A protein surface that mixes exposed backbone, charged side chains and a few nonpolar groups poses a chemical problem: a binder must replace the water around the polar atoms while fitting closely against the rest. The chosen site on 5-formyltetrahydrofolate cyclo-ligase from Bacillota was such a surface, and it was approached with a 77-residue helical minibinder. All structures and effects on binding described here were computed, not measured.

Target: MIPLGRKECIERRKSLSWKQREKKEKAIVEKLLPFLKGNIAAYVPIKGEVNIFDICLESGTVYLPKMIENYELEFIPYTGDLVQGSFQTQEPVGKACDPNDLDVIIVPMVSFCGLHRKGYGKGYYDRYLQKTNALKIGVAFDVQEEEFESQPHDIDMDILITESKLWRKE

Starting binder: VPNELLSPGQRQRRRMRERGRLYVRLNEFLDFLEDDREDDYEAFLKRGYKDSDDLLETFQRLARELAPEWAEYQRSR

Predicted complex (target, then binder):
């Protein structure tokens, strides 16, 4: 199997119809719900990412990422207002939380292999995940599965959920 | 449930969720406009809208809630 580029992996995710996405997201949410409590680092979905934002808002106190210099993230409480940020993303407004105040962090990805994930290539989440003790939950659609070898500094998920499966650390 | 029956904290949480759904719908619509896949329009509508009037109302609400200066301009016409 020839490894896919990130652009091609994003296209696979976007190839799902809206109806397929709705059904698959419902299944993902059902598996995710037992883990959602307390302070939840979520995201506002872009480019076909799994939409878990609404269920996170119903389940706990939601924090959203803001990109800062040196390919790092901060997480800031979502209060109902977002502003246009860098890279045409919507960003939260306010003071960043201490990474150790988070209970759960839900991590988007371009592709996965078991508990290994590939992001967009800049390492934003990998740098942040080193700073927090939150439960690390990856979410993806089955079509995002790819065979690849993780790098030594990549941070694995504690749990990874797709519409058909749930992987756990032992 | 009307807003006046909710506590202040309950009203804030309702507003946060409603605005959150609008941000997600905005991103989904922008993704749809960037794609060349015209055959997905009906599926896009059915995901979050009853019909085209519902889509229009949603975007009018989005403008009022997220772009208040634009909404004020529209009312002054």
């Amino acid at each position: 199997m020839i490894p896919l580029g990130r652009k091609e992996c994003i296209e696979r995710r976007k190839s799902l119809s809206w109806k397929q996405r709705e059904k698959k997201e419902k299944a993902i949410v059902e598996k995710l719900l037992p883990f959602l409590k307390g302070n939840i680092a979520a995201y506002v979905p872009i480019k076909g990412e799994v939409n878990i934002f609404d269920i996170c808002l119903e389940s706990g106190t939601v924090y959203l990422p803001k990109m800062i210099e040196n390919y790092e993230l901060e997480f800031i409480p979502y209060t109902g207002d977002l502003v246009q940020g860098s890279f045409q993303t919507q960003e939260p407004v306010g003071k960043a939380c201490d990474p150790n105040d988070l209970d759960v962090i839900i991590v988007p990805m371009v592709s996965f292999c078991g508990l290994h994930r590939k992001g967009y290539g800049k390492g934003y989440y990998d740098r942040y995940l080193q700073k927090t003790n939150a439960l690390k939950i990856g979410v993806a659609f089955d079509v995002q599965e790819e065979e690849f070898e993780s790098q030594p500094h990549d941070i694995d998920m504690d749990i990874l959920i797709t519409e058909s499966k749930l992987w756990r650390k032992e | 449930v009307p807003n006046e029956l909710l506590s202040p904290g309950q009203r804030q949480r309702r507003r946060m969720r409603e605005r959150g759904r609008l941000y997600v719908r905005l991103n989904e619509f922008l993704d749809f406009l960037e794609d060349d896949r015209e055959d997905d329009y009906e599926a896009f509508l059915k995901r979050g809208y009853k019909d085209s009037d519902d889509l229009l109302e949603t975007f009018q609400r989005l403008a009022r809630e997220l772009a208040p200066e634009w909404a004020e301009y529209q009312r002054s016409r």

The binder's first helix ran across the site, from the target's loop at Tyr78 to Leu82, past its Pro45 and Phe53, toward its Lys14 and Trp18. Each design was made from, and compared with, the best one so far, called the template.

The first replacement, Tyr49Phe, was predicted to benefit binding relative to the starting template. This binder loop position had made no steady contact as tyrosine, and as phenylalanine it only grazed the target's Trp18. Elsewhere, binder Arg17 gained a salt bridge to target Asp54. Removing the hydroxyl made the ring less polar, but so faint a contact hardly explained the gain. The design became the template.

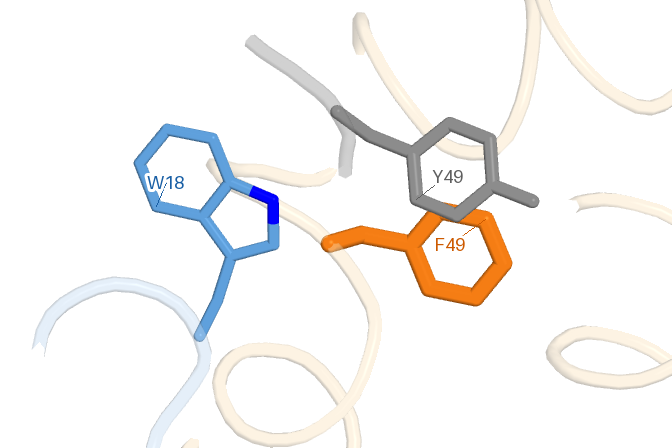
Tyr49Phe near target Trp18, with the old binder laid onto the new pose; in close-ups the old side chain is gray, the new one orange and target residues blue. Only one of the repeated predictions is pictured each time, with dashes for its possible hydrogen bonds; the text follows the consensus of the predictions, so the two can differ.

In the model, Arg19Leu/Leu26Arg left the binder worse at binding. Both positions lay in helix 1. Arg19 had formed a salt bridge with target Asp81 and a hydrogen bond to the backbone of Gly80, whereas leucine could only rest against that glycine. Arg26 exchanged packing on target Gln90 for a hydrogen bond to Gln84. Losing the charge pair was a plausible cause, although the replacements were not separated. Neither was kept.

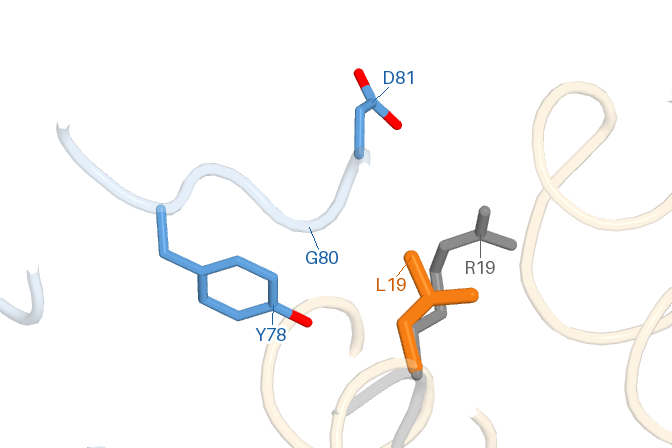
Arg19Leu beside target Tyr78, Gly80 and Asp81.

Predicted affinity following Met16Gln/Arg25Ala/Lys50Arg increased greatly over the template. In helix 1, Gln16 kept methionine's main-chain hydrogen bond to target Tyr78 and added a bond to the backbone of Thr79, something an amide can offer and a thioether scarcely can. Ala25 and the loop residue Arg50 gave up their predecessors' contacts with target Trp18, while binder Tyr23 gained packing on Tyr78 and a bond to the Gly80 backbone. A better polar fit to this target loop may have helped, but no single replacement could be credited. All three were carried forward.

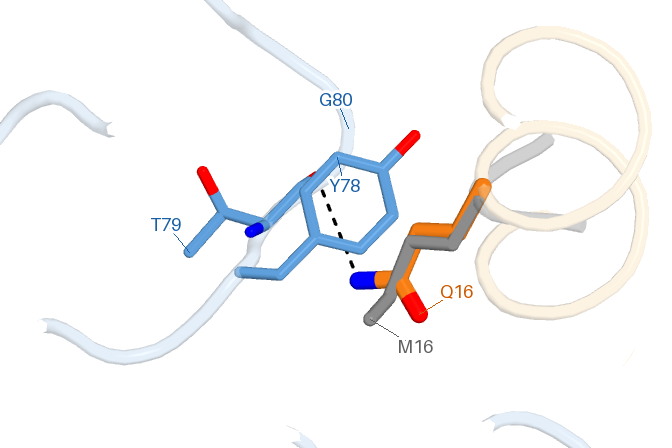
Met16Gln beside target Tyr78, Thr79 and Gly80.

The Gln16Glu/Gln74Lys design was judged better in predicted binding. Glu16 retained the main-chain bond to target Tyr78 but lost the bond to the Thr79 backbone, which binder Arg15 now engaged. Lys74, in helix 3, lay against target Trp18 as glutamine had, and binder Asn27 and Leu30 gained contacts with target Gln88. The benefit may have come from these adjustments nearby. This design became the template.

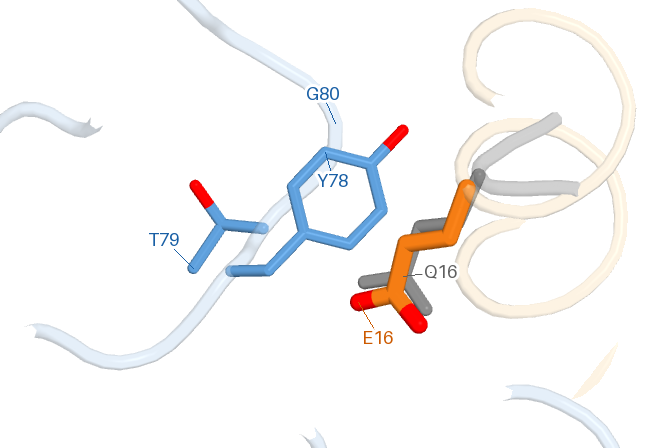
Gln16Glu beside target Tyr78, Thr79 and Gly80.

Arg17Lys/Tyr23Glu/Phe49Leu was predicted to be highly detrimental and was discarded. No reliable binding arrangement emerged. In the template, Arg17 had lain against target Leu57 and Phe49 against Gln84, while Tyr23 had packed on Tyr78 and Leu82 and hydrogen-bonded to the backbone of Gly80 and Leu82. Replacing that ring with a carboxylate near target Asp81 was the most obvious suspect, though the other replacements could have contributed.

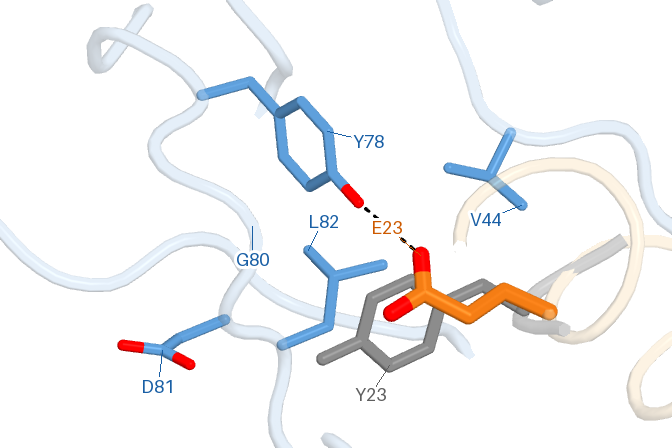
Tyr23Glu with target Val44, Tyr78, Gly80, Asp81 and Leu82.

Arg15Asn appeared in the model to leave the binder far worse at binding. From helix 1, arginine had reached both the backbone of target Thr79 and the carboxylate of Asp81. The shorter, neutral asparagine held neither. The binder shifted, and its Asn27, Leu30 and Asp31 lost contacts with target Gln88. A long cationic side chain here seemed to help position the whole helix, and Arg15 was retained.

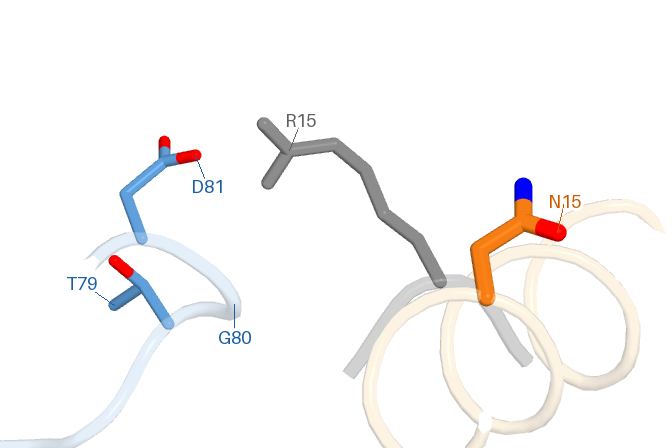
Arg15Asn beside target Thr79, Gly80 and Asp81.

Expected affinity following Glu16Ala/Lys74Leu was about maintained. Alanine lost the packing on target Tyr78 and Thr79 but preserved the bond to Tyr78, which needed only the binder's main chain. Leu74 made no steady contact with target Trp18, and binder Arg15 lost its bond to the Thr79 backbone. These contacts were apparently dispensable in this combination. The template was unchanged.

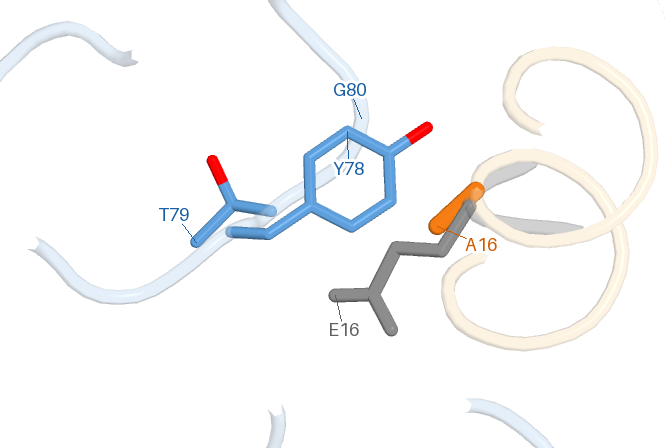
Glu16Ala beside target Tyr78, Thr79 and Gly80.

The Glu34Asp/Tyr41Phe design was judged far worse in modelled binding and was set aside. Glu34, in helix 1, had paired with target Lys47; aspartate, one methylene shorter, did not. In helix 2, Phe41 lost tyrosine's marginal contact with target Gln88. The binder moved, breaking the salt bridge between its Arg21 and target Asp54. Either the shorter reach or the missing hydroxyl could have been responsible.

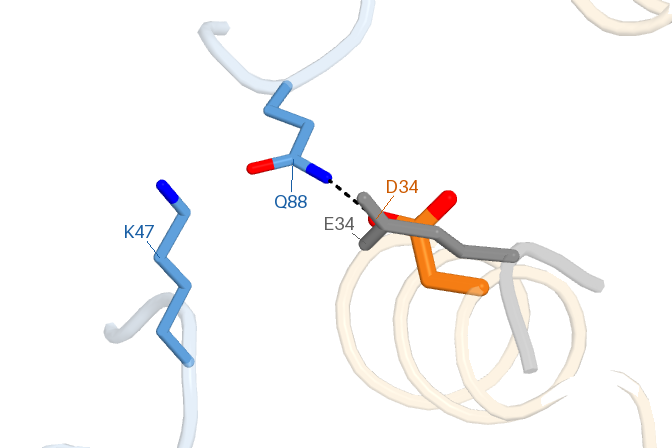
Glu34Asp with target Lys47 and Gln88.

Tyr41Trp alone was predicted to be strongly detrimental and was not adopted. Tryptophan made no steady target contact, and the binder again lost the link from its Arg21 to target Asp54, along with Leu26 packing on target Gln90. The tyrosine's faint contact could not account for so large an effect. It may instead have supported the arrangement of the binder's helices in a way that neither other aromatic residue reproduced.

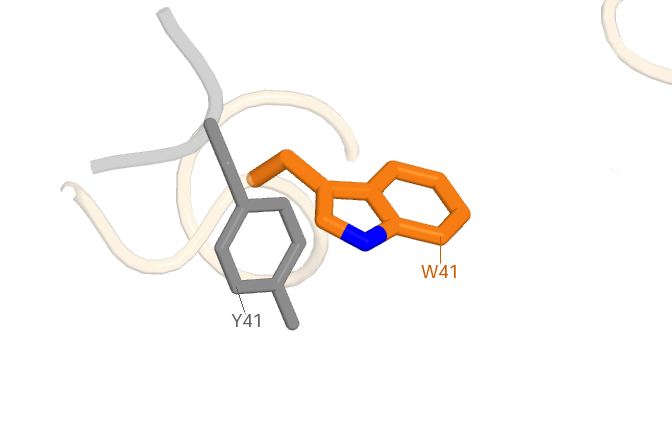
Tyr41Trp, with the old binder laid onto the new pose and no target residue close enough to be drawn.

In the model, Ser52Arg left the binder far worse at binding, with no dependable placement on the target. Ser52, in helix 3, had nestled against target Asp81 and hydrogen-bonded to it. Although arginine offered a complementary charge, its bulk probably could not be accommodated where serine had fitted. Serine was retained.

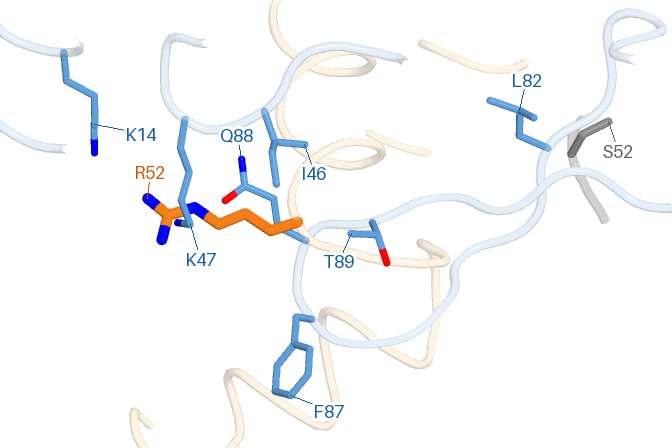
Ser52Arg laid onto the earlier design's pose, with target Lys14, Ile46, Lys47, Leu82, Phe87, Gln88 and Thr89.

Predicted affinity following Leu45Met/Ser52Gly/Lys74Leu was essentially maintained. Met45, in helix 2, brushed target Gly85 and Gln88 as well as the Gln84 and Phe87 that leucine had grazed. Leu74 again lacked the contact with target Trp18. Gly52 lost the hydrogen bond and only skimmed target Asp81 and Leu82, suggesting that small size mattered more here than a hydroxyl. The template stayed as it was.

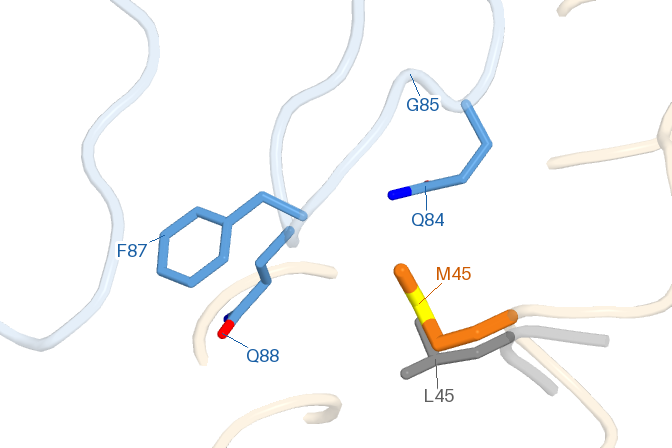
Leu45Met beside target Gln84, Gly85, Phe87 and Gln88.

The Glu28Gln/Glu57Asp design was judged far worse in computed binding and was dropped. It yielded no trustworthy complex. Glu28, in helix 1, had packed on target Trp18, whereas Glu57, in helix 3, had made no steady contact. Both replacements were chemically conservative, and the contacts did not explain the result.

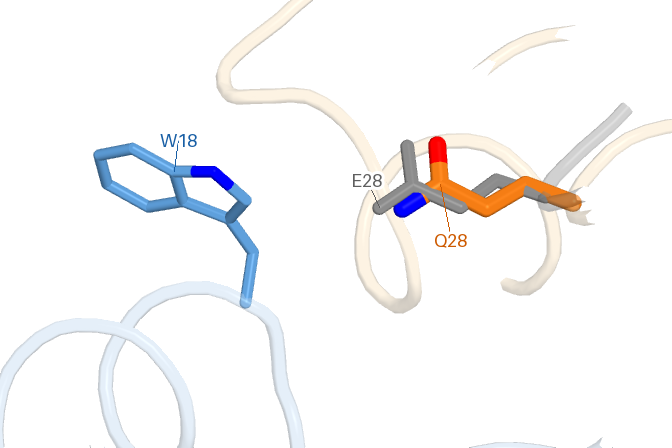
Glu28Gln beside target Trp18.

Gln12Thr/Asn27Phe/Glu28Trp, all in helix 1, was predicted to be detrimental and was not kept. Thr12 lost the hydrogen bond to the backbone of target Thr79, while Trp28 still packed on target Trp18. Asn27 had hydrogen-bonded to the backbone of target Pro45, to Gln90 and, through its own main chain, to Gln88. Phenylalanine instead lay against target Val44, Ile46, Leu82 and Phe87. The added nonpolar contact apparently did not repay the lost polar bonds, although the cost could not be assigned to one position.

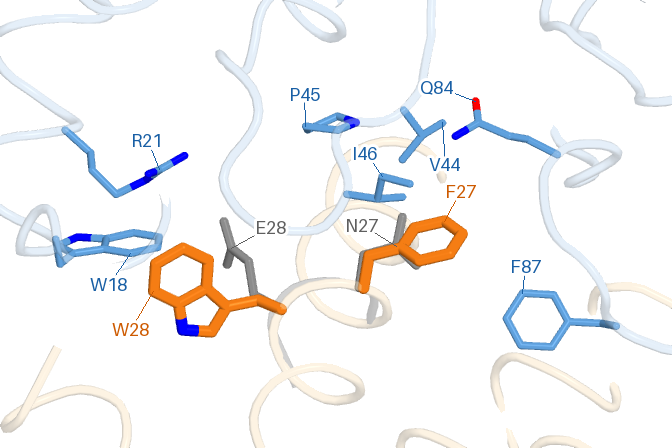
Asn27Phe and Glu28Trp with target Trp18, Arg21, Val44, Pro45, Ile46, Gln84 and Phe87.

Glu28Gln on its own appeared in the model to leave the binder far worse at binding, again without a reliable placement. It was therefore sufficient to reproduce the loss seen alongside Glu57Asp. Glutamine resembles glutamate in shape but lacks its charge. Yet the uncharged Trp28 had allowed a complex in another combination, so neither charge nor packing on target Trp18 offered a complete explanation. Glutamate was retained.

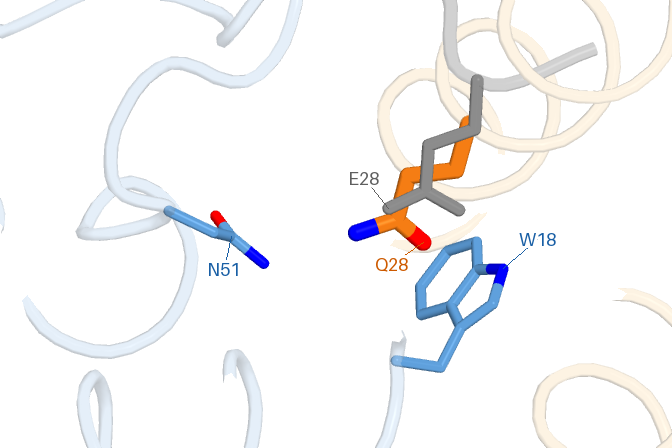
Glu28Gln with target Trp18 and Asn51.

Modelled affinity following Leu30Phe was about maintained. Both side chains packed from helix 1 onto target Gln88, whose hydrogen bond with the main chain of binder Asn27 gave way to one with binder Tyr41. The position seemed to accept either nonpolar group, and the template was unchanged.

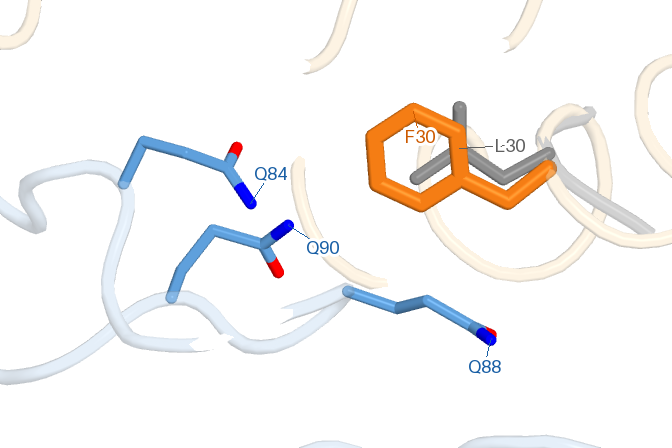
Leu30Phe beside target Gln84, Gln88 and Gln90.

The best design overall was thus the one reached with Gln16Glu/Gln74Lys. It differed from the start by Met16Glu/Arg25Ala/Tyr49Phe/Lys50Arg/Gln74Lys and was predicted to bind far better, with a confidently modelled interface.

Final binder: VPNELLSPGQRQRRRERERGRLYVALNEFLDFLEDDREDDYEAFLKRGFRDSDDLLETFQRLARELAPEWAEYKRSR

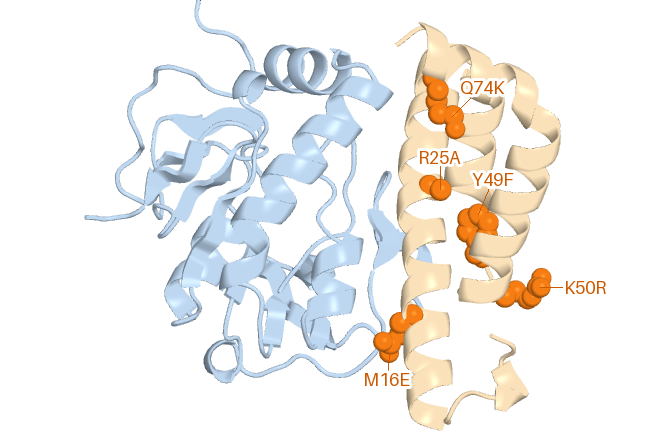
The whole final complex, with the target pale blue, the binder pale orange and side chains that differ from the start as orange spheres.

The predictions favored a binder whose first helix satisfied the target's exposed backbone and charges. The clearest support, from single replacements, was for arginine at binder position 15 facing target Asp81, glutamate over glutamine at 28, tyrosine over tryptophan at 41, and a small residue at 52. Combined replacements suggested also keeping Arg19 by target Asp81, Tyr23 for both packing and hydrogen bonding, Asn27 for its polar network, and Glu34 within reach of target Lys47. Phenylalanine was preferred to tyrosine at binder position 49, while 16, 30, 45 and 74 appeared more permissive. The changes to avoid were those that shortened charged side chains engaged in salt bridges, traded hydrogen bonds for nonpolar bulk, or crowded position 52.